User: The target is the transcriptional modulator of MazE/toxin, MazF, from Desulfurellales.

Target sequence: MTRYSFGDIVIIGFPFTNMNNAVMRPAMVLVDIGDEDVIVCKITSQKRDVDTDLYINNWRDKGLLRQSYVRLSKIATLNRKDIKKKMDRLNEEDIEKAKDILRKLLEL

Starting minibinder: SVEEIIAAKLKFEEFIAEVLEEKENEKLAQKLEPLYYRFLVEQYDENVRKEILREANKIVREIQ

Reply: All structures and shifts in binding discussed here are computed, not measured.

User: The first trial is Y37→G. The binder's Y37, in helix 2, packs against the target's I11, M24, P26, L64 and M87 and hydrogen-bonds to its L65 backbone. Would you call the result a stronger or weaker binder?

Reply: Much weaker, by prediction. No reliable bound arrangement emerges. Glycine probably leaves that hydrophobic patch unfilled, and it may also loosen the helix.

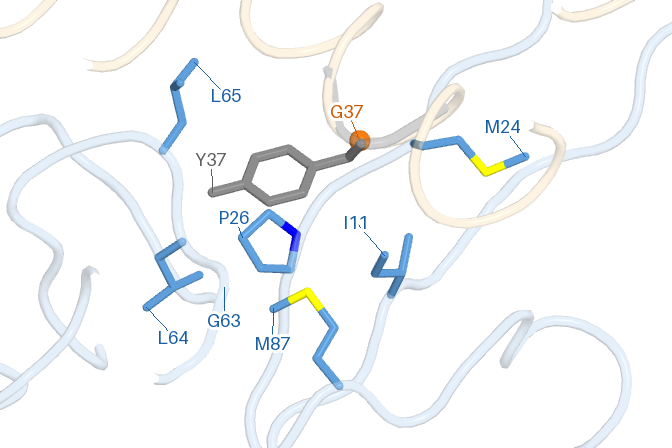
Y37→G overlaid on the earlier pose near target I11, M24, P26 and L65, with the old side chain gray, the new residue orange and the target blue. Dashes in these pictures mark polar contacts in a single prediction; the description keeps to bonds found in a majority of the models.

User: The binder's E55, in helix 3, has no lasting contact with the target. How does E55→S change affinity?

Reply: It probably leaves it unchanged. Serine makes no regular contact either, so the position seems to lie outside the interface.

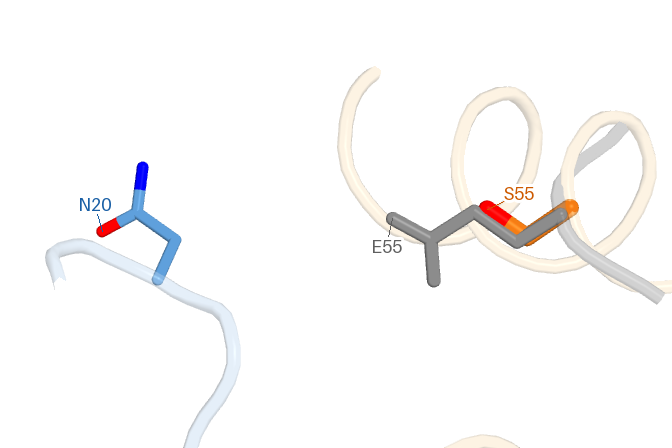
E55→S with target N20.

User: In helix 2, E26 forms a salt bridge with the target's R66, Q30 hydrogen-bonds to its Q46, and R38 rests on its M24. Is E26→S with Q30→T and R38→F an upgrade over the current lead?

Reply: No, it's a predicted downgrade. F38 touches the target's A22 and M24, but S26 and T30 lose hold of their partners. The missing polar links may be responsible, though the three changes aren't separated.

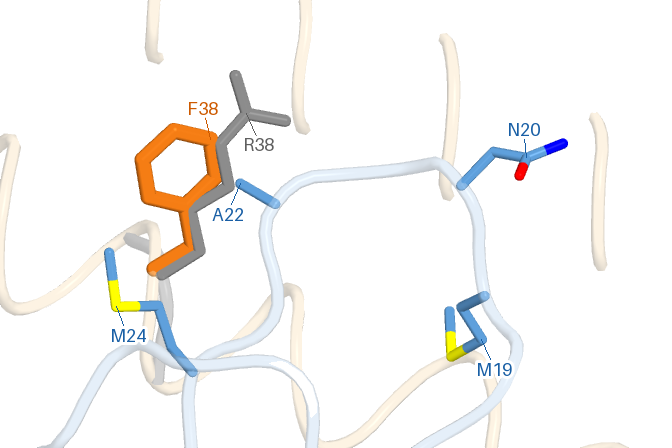
R38→F near target A22 and M24.

User: The binder's E51, in helix 3, has no stable partner on the target. Is it true that E51→D would leave binding unaffected?

Reply: Yes, essentially unaffected in the prediction. Aspartate keeps the charge and likewise stays clear of the target.

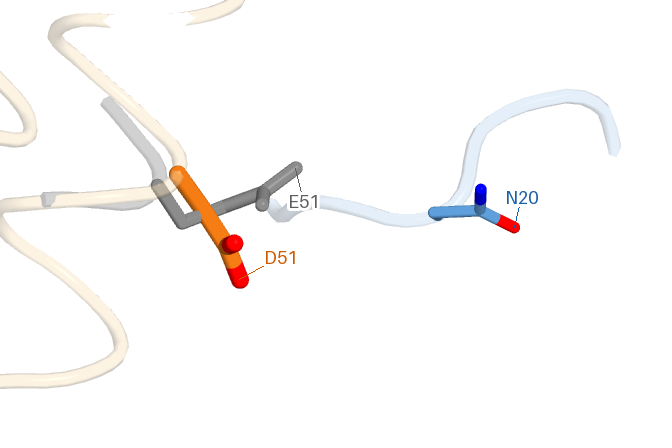
E51→D with target N20.

User: Next come E26→Q, E33→I and R38→N. E26 pairs with the target's R66, and R38 touches its M24. E33, also in helix 2, hydrogen-bonds to the target's S45, lies against L65 and bridges to R66. Stronger or weaker?

Reply: Predicted to be far weaker, with no dependable docked structure. Removing both acidic partners of R66 is a plausible cause, but no single change can be blamed.

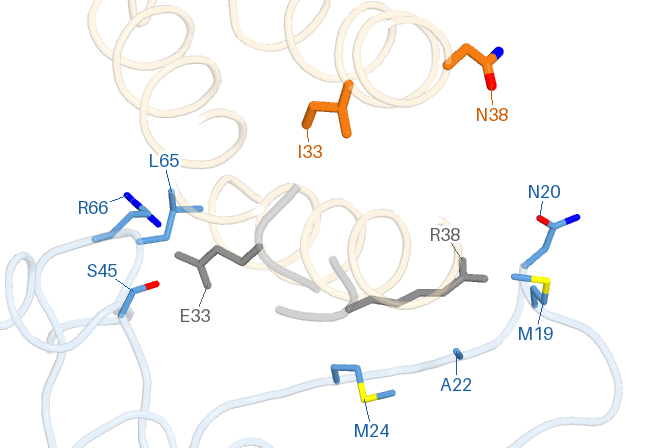
R38→N and E33→I overlaid on the earlier pose near target M24, S45, L65 and R66.

User: V48, in the binder's helix 3, doesn't consistently touch the target. What does V48→I do to affinity?

Reply: It probably stays the same. The extra methyl group finds no lasting contact on the target.

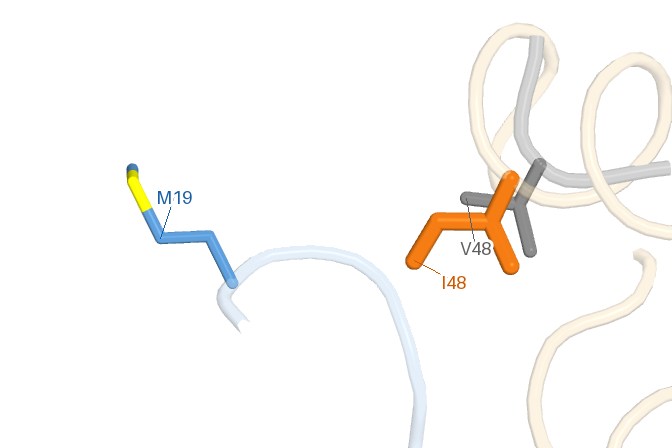
V48→I with target M19.

User: Now F15→Q, A29→L and L40→K. F15, in helix 1, is off the interface; in helix 2, A29 touches the target's R66 and L40 its I11. Is this an upgrade for binding?

Reply: Yes, a large predicted upgrade, and all three changes enter the current lead. Q15 stays off the target and L29 still meets R66. K40 keeps I11, adds the target's G63 and M87, and makes a backbone hydrogen bond with its K85. Lysine's long, flexible chain may suit this edge of the hydrophobic patch, but its contribution isn't isolated.

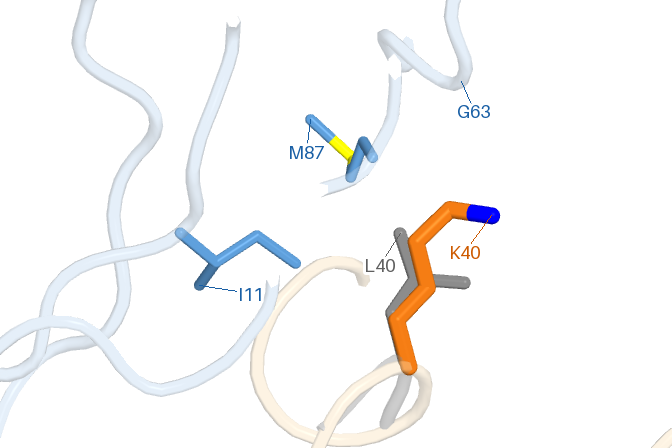
L40→K near target I11, G63 and M87.

User: E13, in the binder's helix 1, makes no persistent target contact. Would E13→F leave binding unaffected?

Reply: No, predicted binding rises, and F13 joins the current lead. It only grazes the target's L65, but the binder's A17 and L32 now pack against that leucine, and its E21 gains a salt bridge to R66. The benefit may be indirect, with a nonpolar residue helping helix 1 settle against this loop.

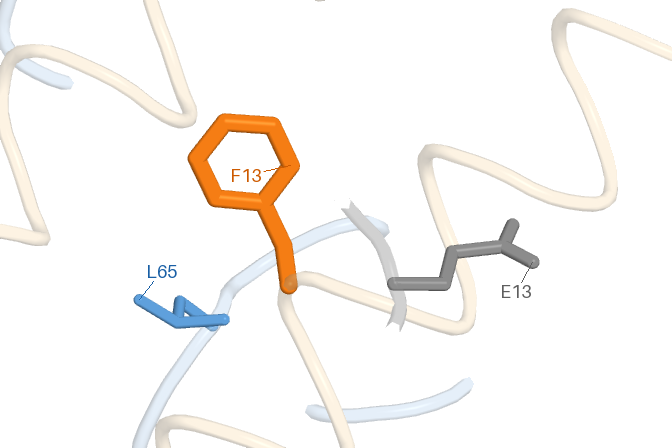
E13→F near target L65.

User: The binder's Y36, in helix 2, lies along the target's G63, L64 and L65 and hydrogen-bonds to the G63 backbone. Does Y36→I give a stronger or weaker binder?

Reply: A far weaker one, as modelled. Isoleucine retains only L65. It lacks the hydroxyl and broad ring, so greasiness alone seems insufficient here.

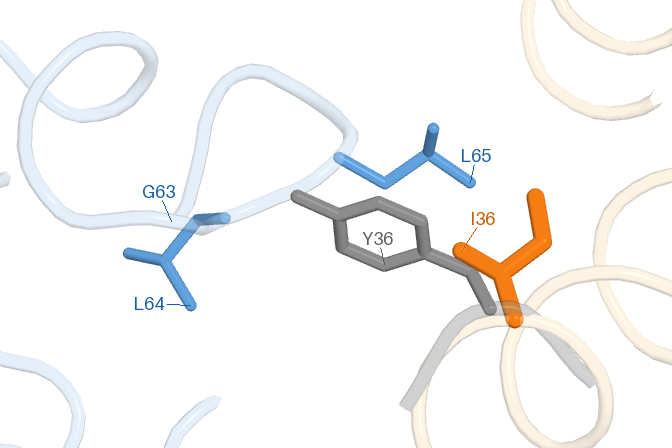
Y36→I near target G63, L64 and L65.

User: The binder's L29 leans on the target's R66. How does going back with L29→A affect affinity?

Reply: It probably leaves it unchanged, so L29 stays. Alanine still touches R66. This suggests the earlier gain owes more to Q15, K40 or both.

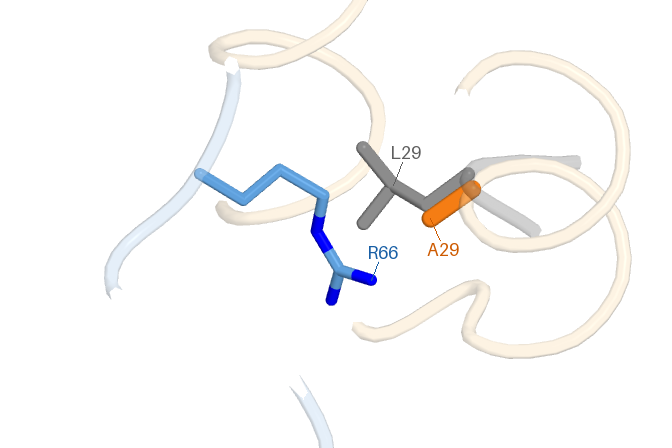
L29→A near target R66.

User: Consider E33→T, P34→Q and Y36→H, all in helix 2. E33 links to the target's S45 and R66, P34 brushes its V23 and M24, and Y36 covers its G63 to L65. An upgrade?

Reply: No, a steep predicted downgrade. Q34 packs against V23 and hydrogen-bonds to the M24 backbone, while H36 keeps the G63 bond but packs only against L65. T33 loses both the S45 bond and the R66 salt bridge. Those losses plausibly outweigh the additions, though their shares are unknown.

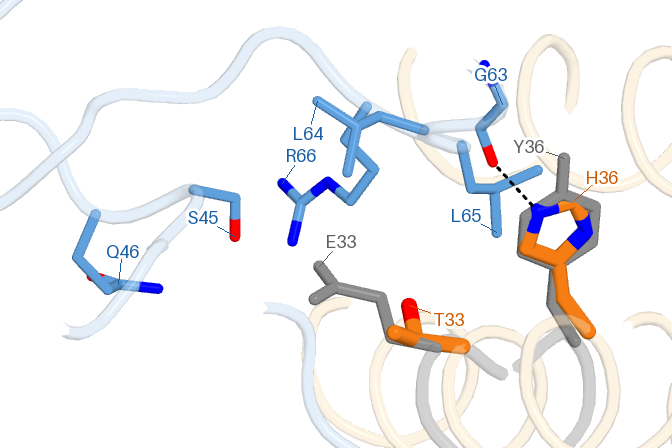
Y36→H and E33→T near target S45, G63, L65 and R66.

User: The binder's F13 just skims the target's L65. Is it true that F13→L would leave binding unaffected?

Reply: Yes, predicted binding is essentially the same, and F13 is kept. Leucine skims L65 too, so a nonpolar side chain seems enough, aromatic or not.

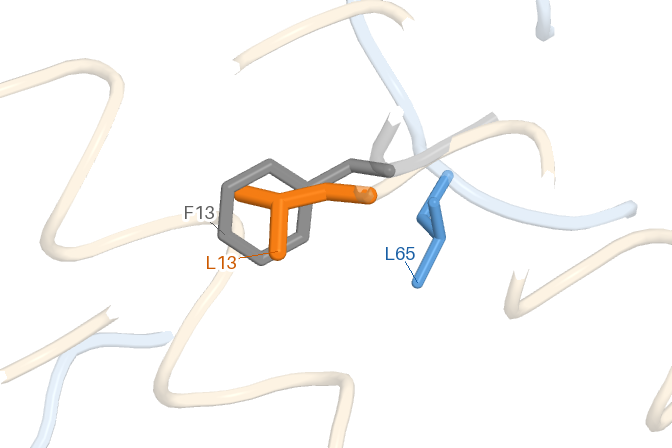
F13→L near target L65.

User: The binder's R38 now rests against the target's N21 and M24. With R38→A, is the binder stronger or weaker?

Reply: Neither; it is predicted to be comparable. Alanine gives up N21 but still meets M24, so arginine's length and charge appear dispensable.

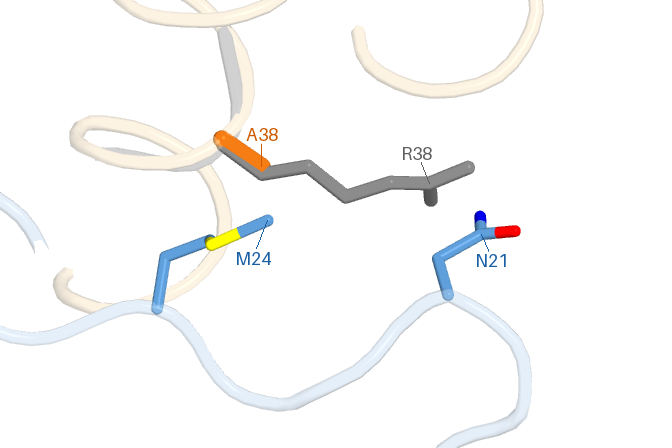
R38→A near target N21 and M24.

User: In helix 1, E14 grazes the target's L65 and A17 packs against it; in helix 2, L29 touches its R66. How do E14→L, A17→L and L29→E change affinity?

Reply: They probably lower it sharply. L14 meets L65 and E29 pairs with R66, but L17 loses contact, the binder's L32 leaves L65, and its E26 loses the R66 bridge. Leucine may be too bulky at 17, or E29 may displace E26; this trial can't tell which matters.

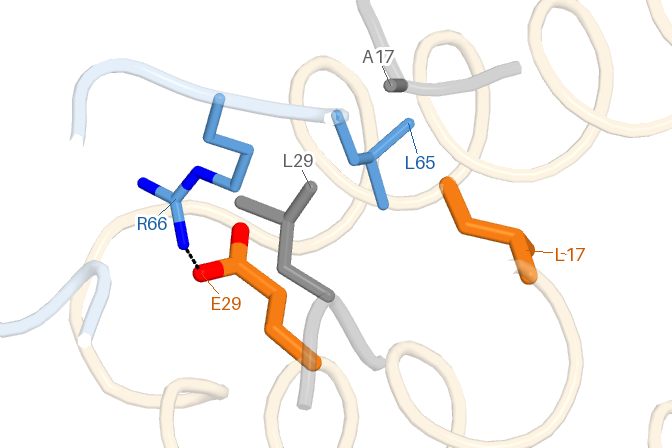
L29→E and A17→L near target L65 and R66.

User: The binder's Q30 hydrogen-bonds to the target's Q46, Y36 spans its G63 to L65, and R38 touches its N21 and M24. Do Q30→N, Y36→M and R38→N improve on the current lead?

Reply: No, they make a predicted downgrade. N30 keeps Q46 and N38 keeps M24, but M36 holds only L65, and the binder's E33 loses its R66 salt bridge. Given the isoleucine result, losing the tyrosine is a likely contributor.

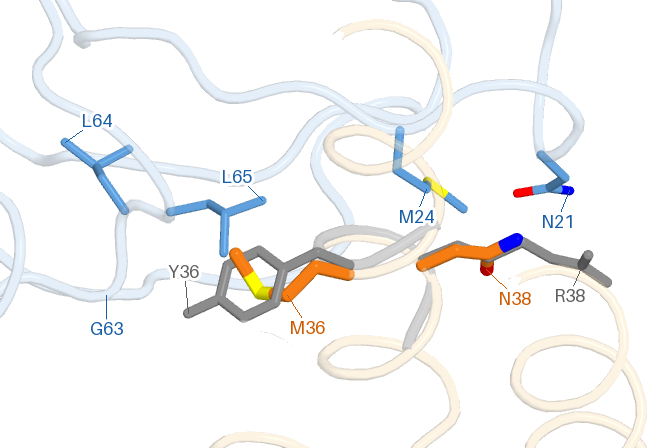
Y36→M and R38→N near target N21, M24, G63 and L65.

User: Take E21→Q, Q30→R and Y36→E. E21, in helix 1, pairs with the target's R66, Q30 bonds to its Q46, and Y36 bonds to its G63 backbone. Would binding be unaffected?

Reply: No, predicted binding drops a long way. Q21 and R30 merely brush their former partners. E36 touches L65 and bridges to R66, but loses G63 and L64, while the binder's E26 lets go of Q46 and R66. One new charge pair apparently can't replace the combined losses.

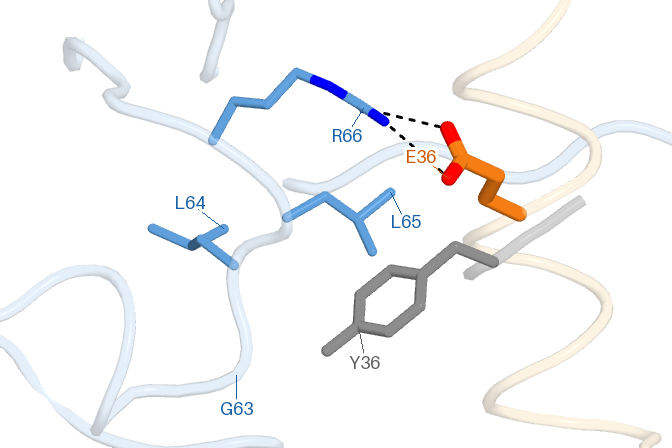
Y36→E near target G63, L64, L65 and R66.

User: Back in helix 3, the binder's E51 holds no regular target contact. Does E51→R make a stronger or weaker binder?

Reply: Neither, according to the prediction. Arginine only just reaches the target's N20, probably too slight a contact for the reversed charge to matter.

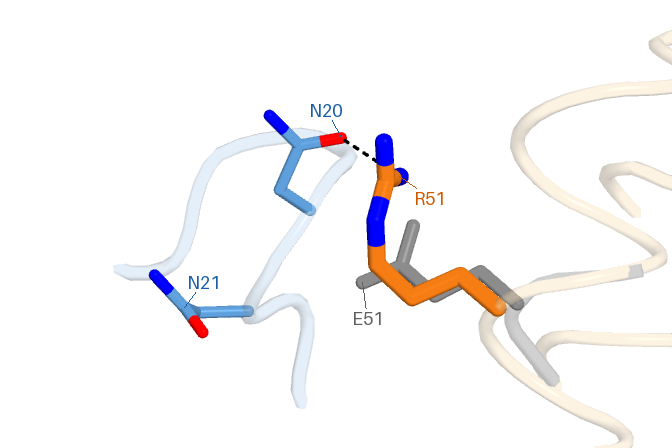
E51→R near target N20 and N21.

User: The binder's Y37 still sits among the target's I11, M24, P26, L64 and M87, bonded to its L65 backbone. How does Y37→V change affinity?

Reply: It probably lowers it. Valine touches I11, M24 and R25, but loses the other contacts and the hydrogen bond. As with glycine, a smaller residue seems unable to fill the site.

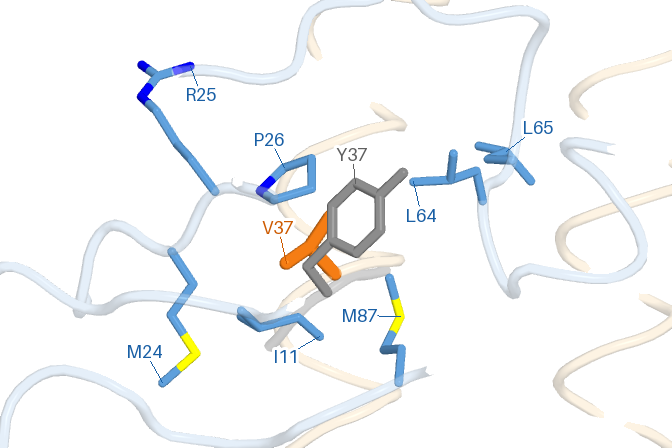
Y37→V near target I11, M24, R25 and P26.

User: Which design is best overall, and what does this target want?

Reply: The best carries E13→F, F15→Q, A29→L and L40→K, and is predicted to bind far better than the start.

Final sequence: SVEEIIAAKLKFFEQIAEVLEEKENEKLLQKLEPLYYRFKVEQYDENVRKEILREANKIVREIQ

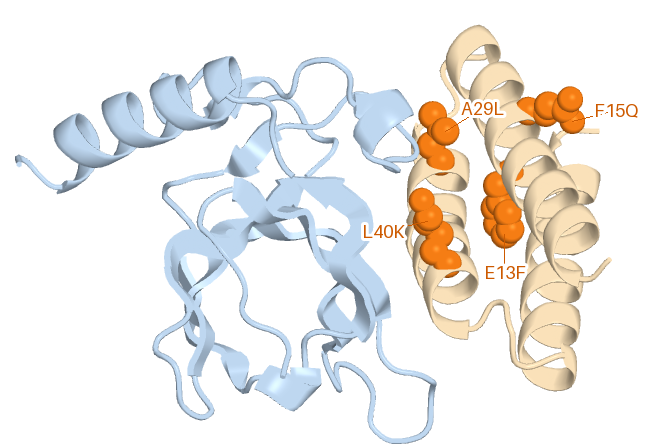
The final complex, with the target pale blue, the binder pale orange and side chains that differ from the start as orange spheres.

The predictions favor tyrosines at binder positions 36 and 37, each combining broad packing with a hydrogen bond to the target's backbone. Y36 follows the G63 to L65 loop, while Y37 covers the patch around I11, M24 and P26, with the binder's V41 alongside.

They also favor acids at 21, 26 and 33 around the target's R66, and an amide at 30 for its Q46, although that evidence comes from combined changes. Near the target's L65, position 13 does well with phenylalanine or leucine, and 17 may need to stay small. Q15 and K40 are best kept together, since their effects are never separated.

Alanine is tolerated at 29 and 38, and the helix 3 changes at 48, 51 and 55 make little difference. The predictions argue against replacing either tyrosine or trading the established salt bridges to R66 for new ones.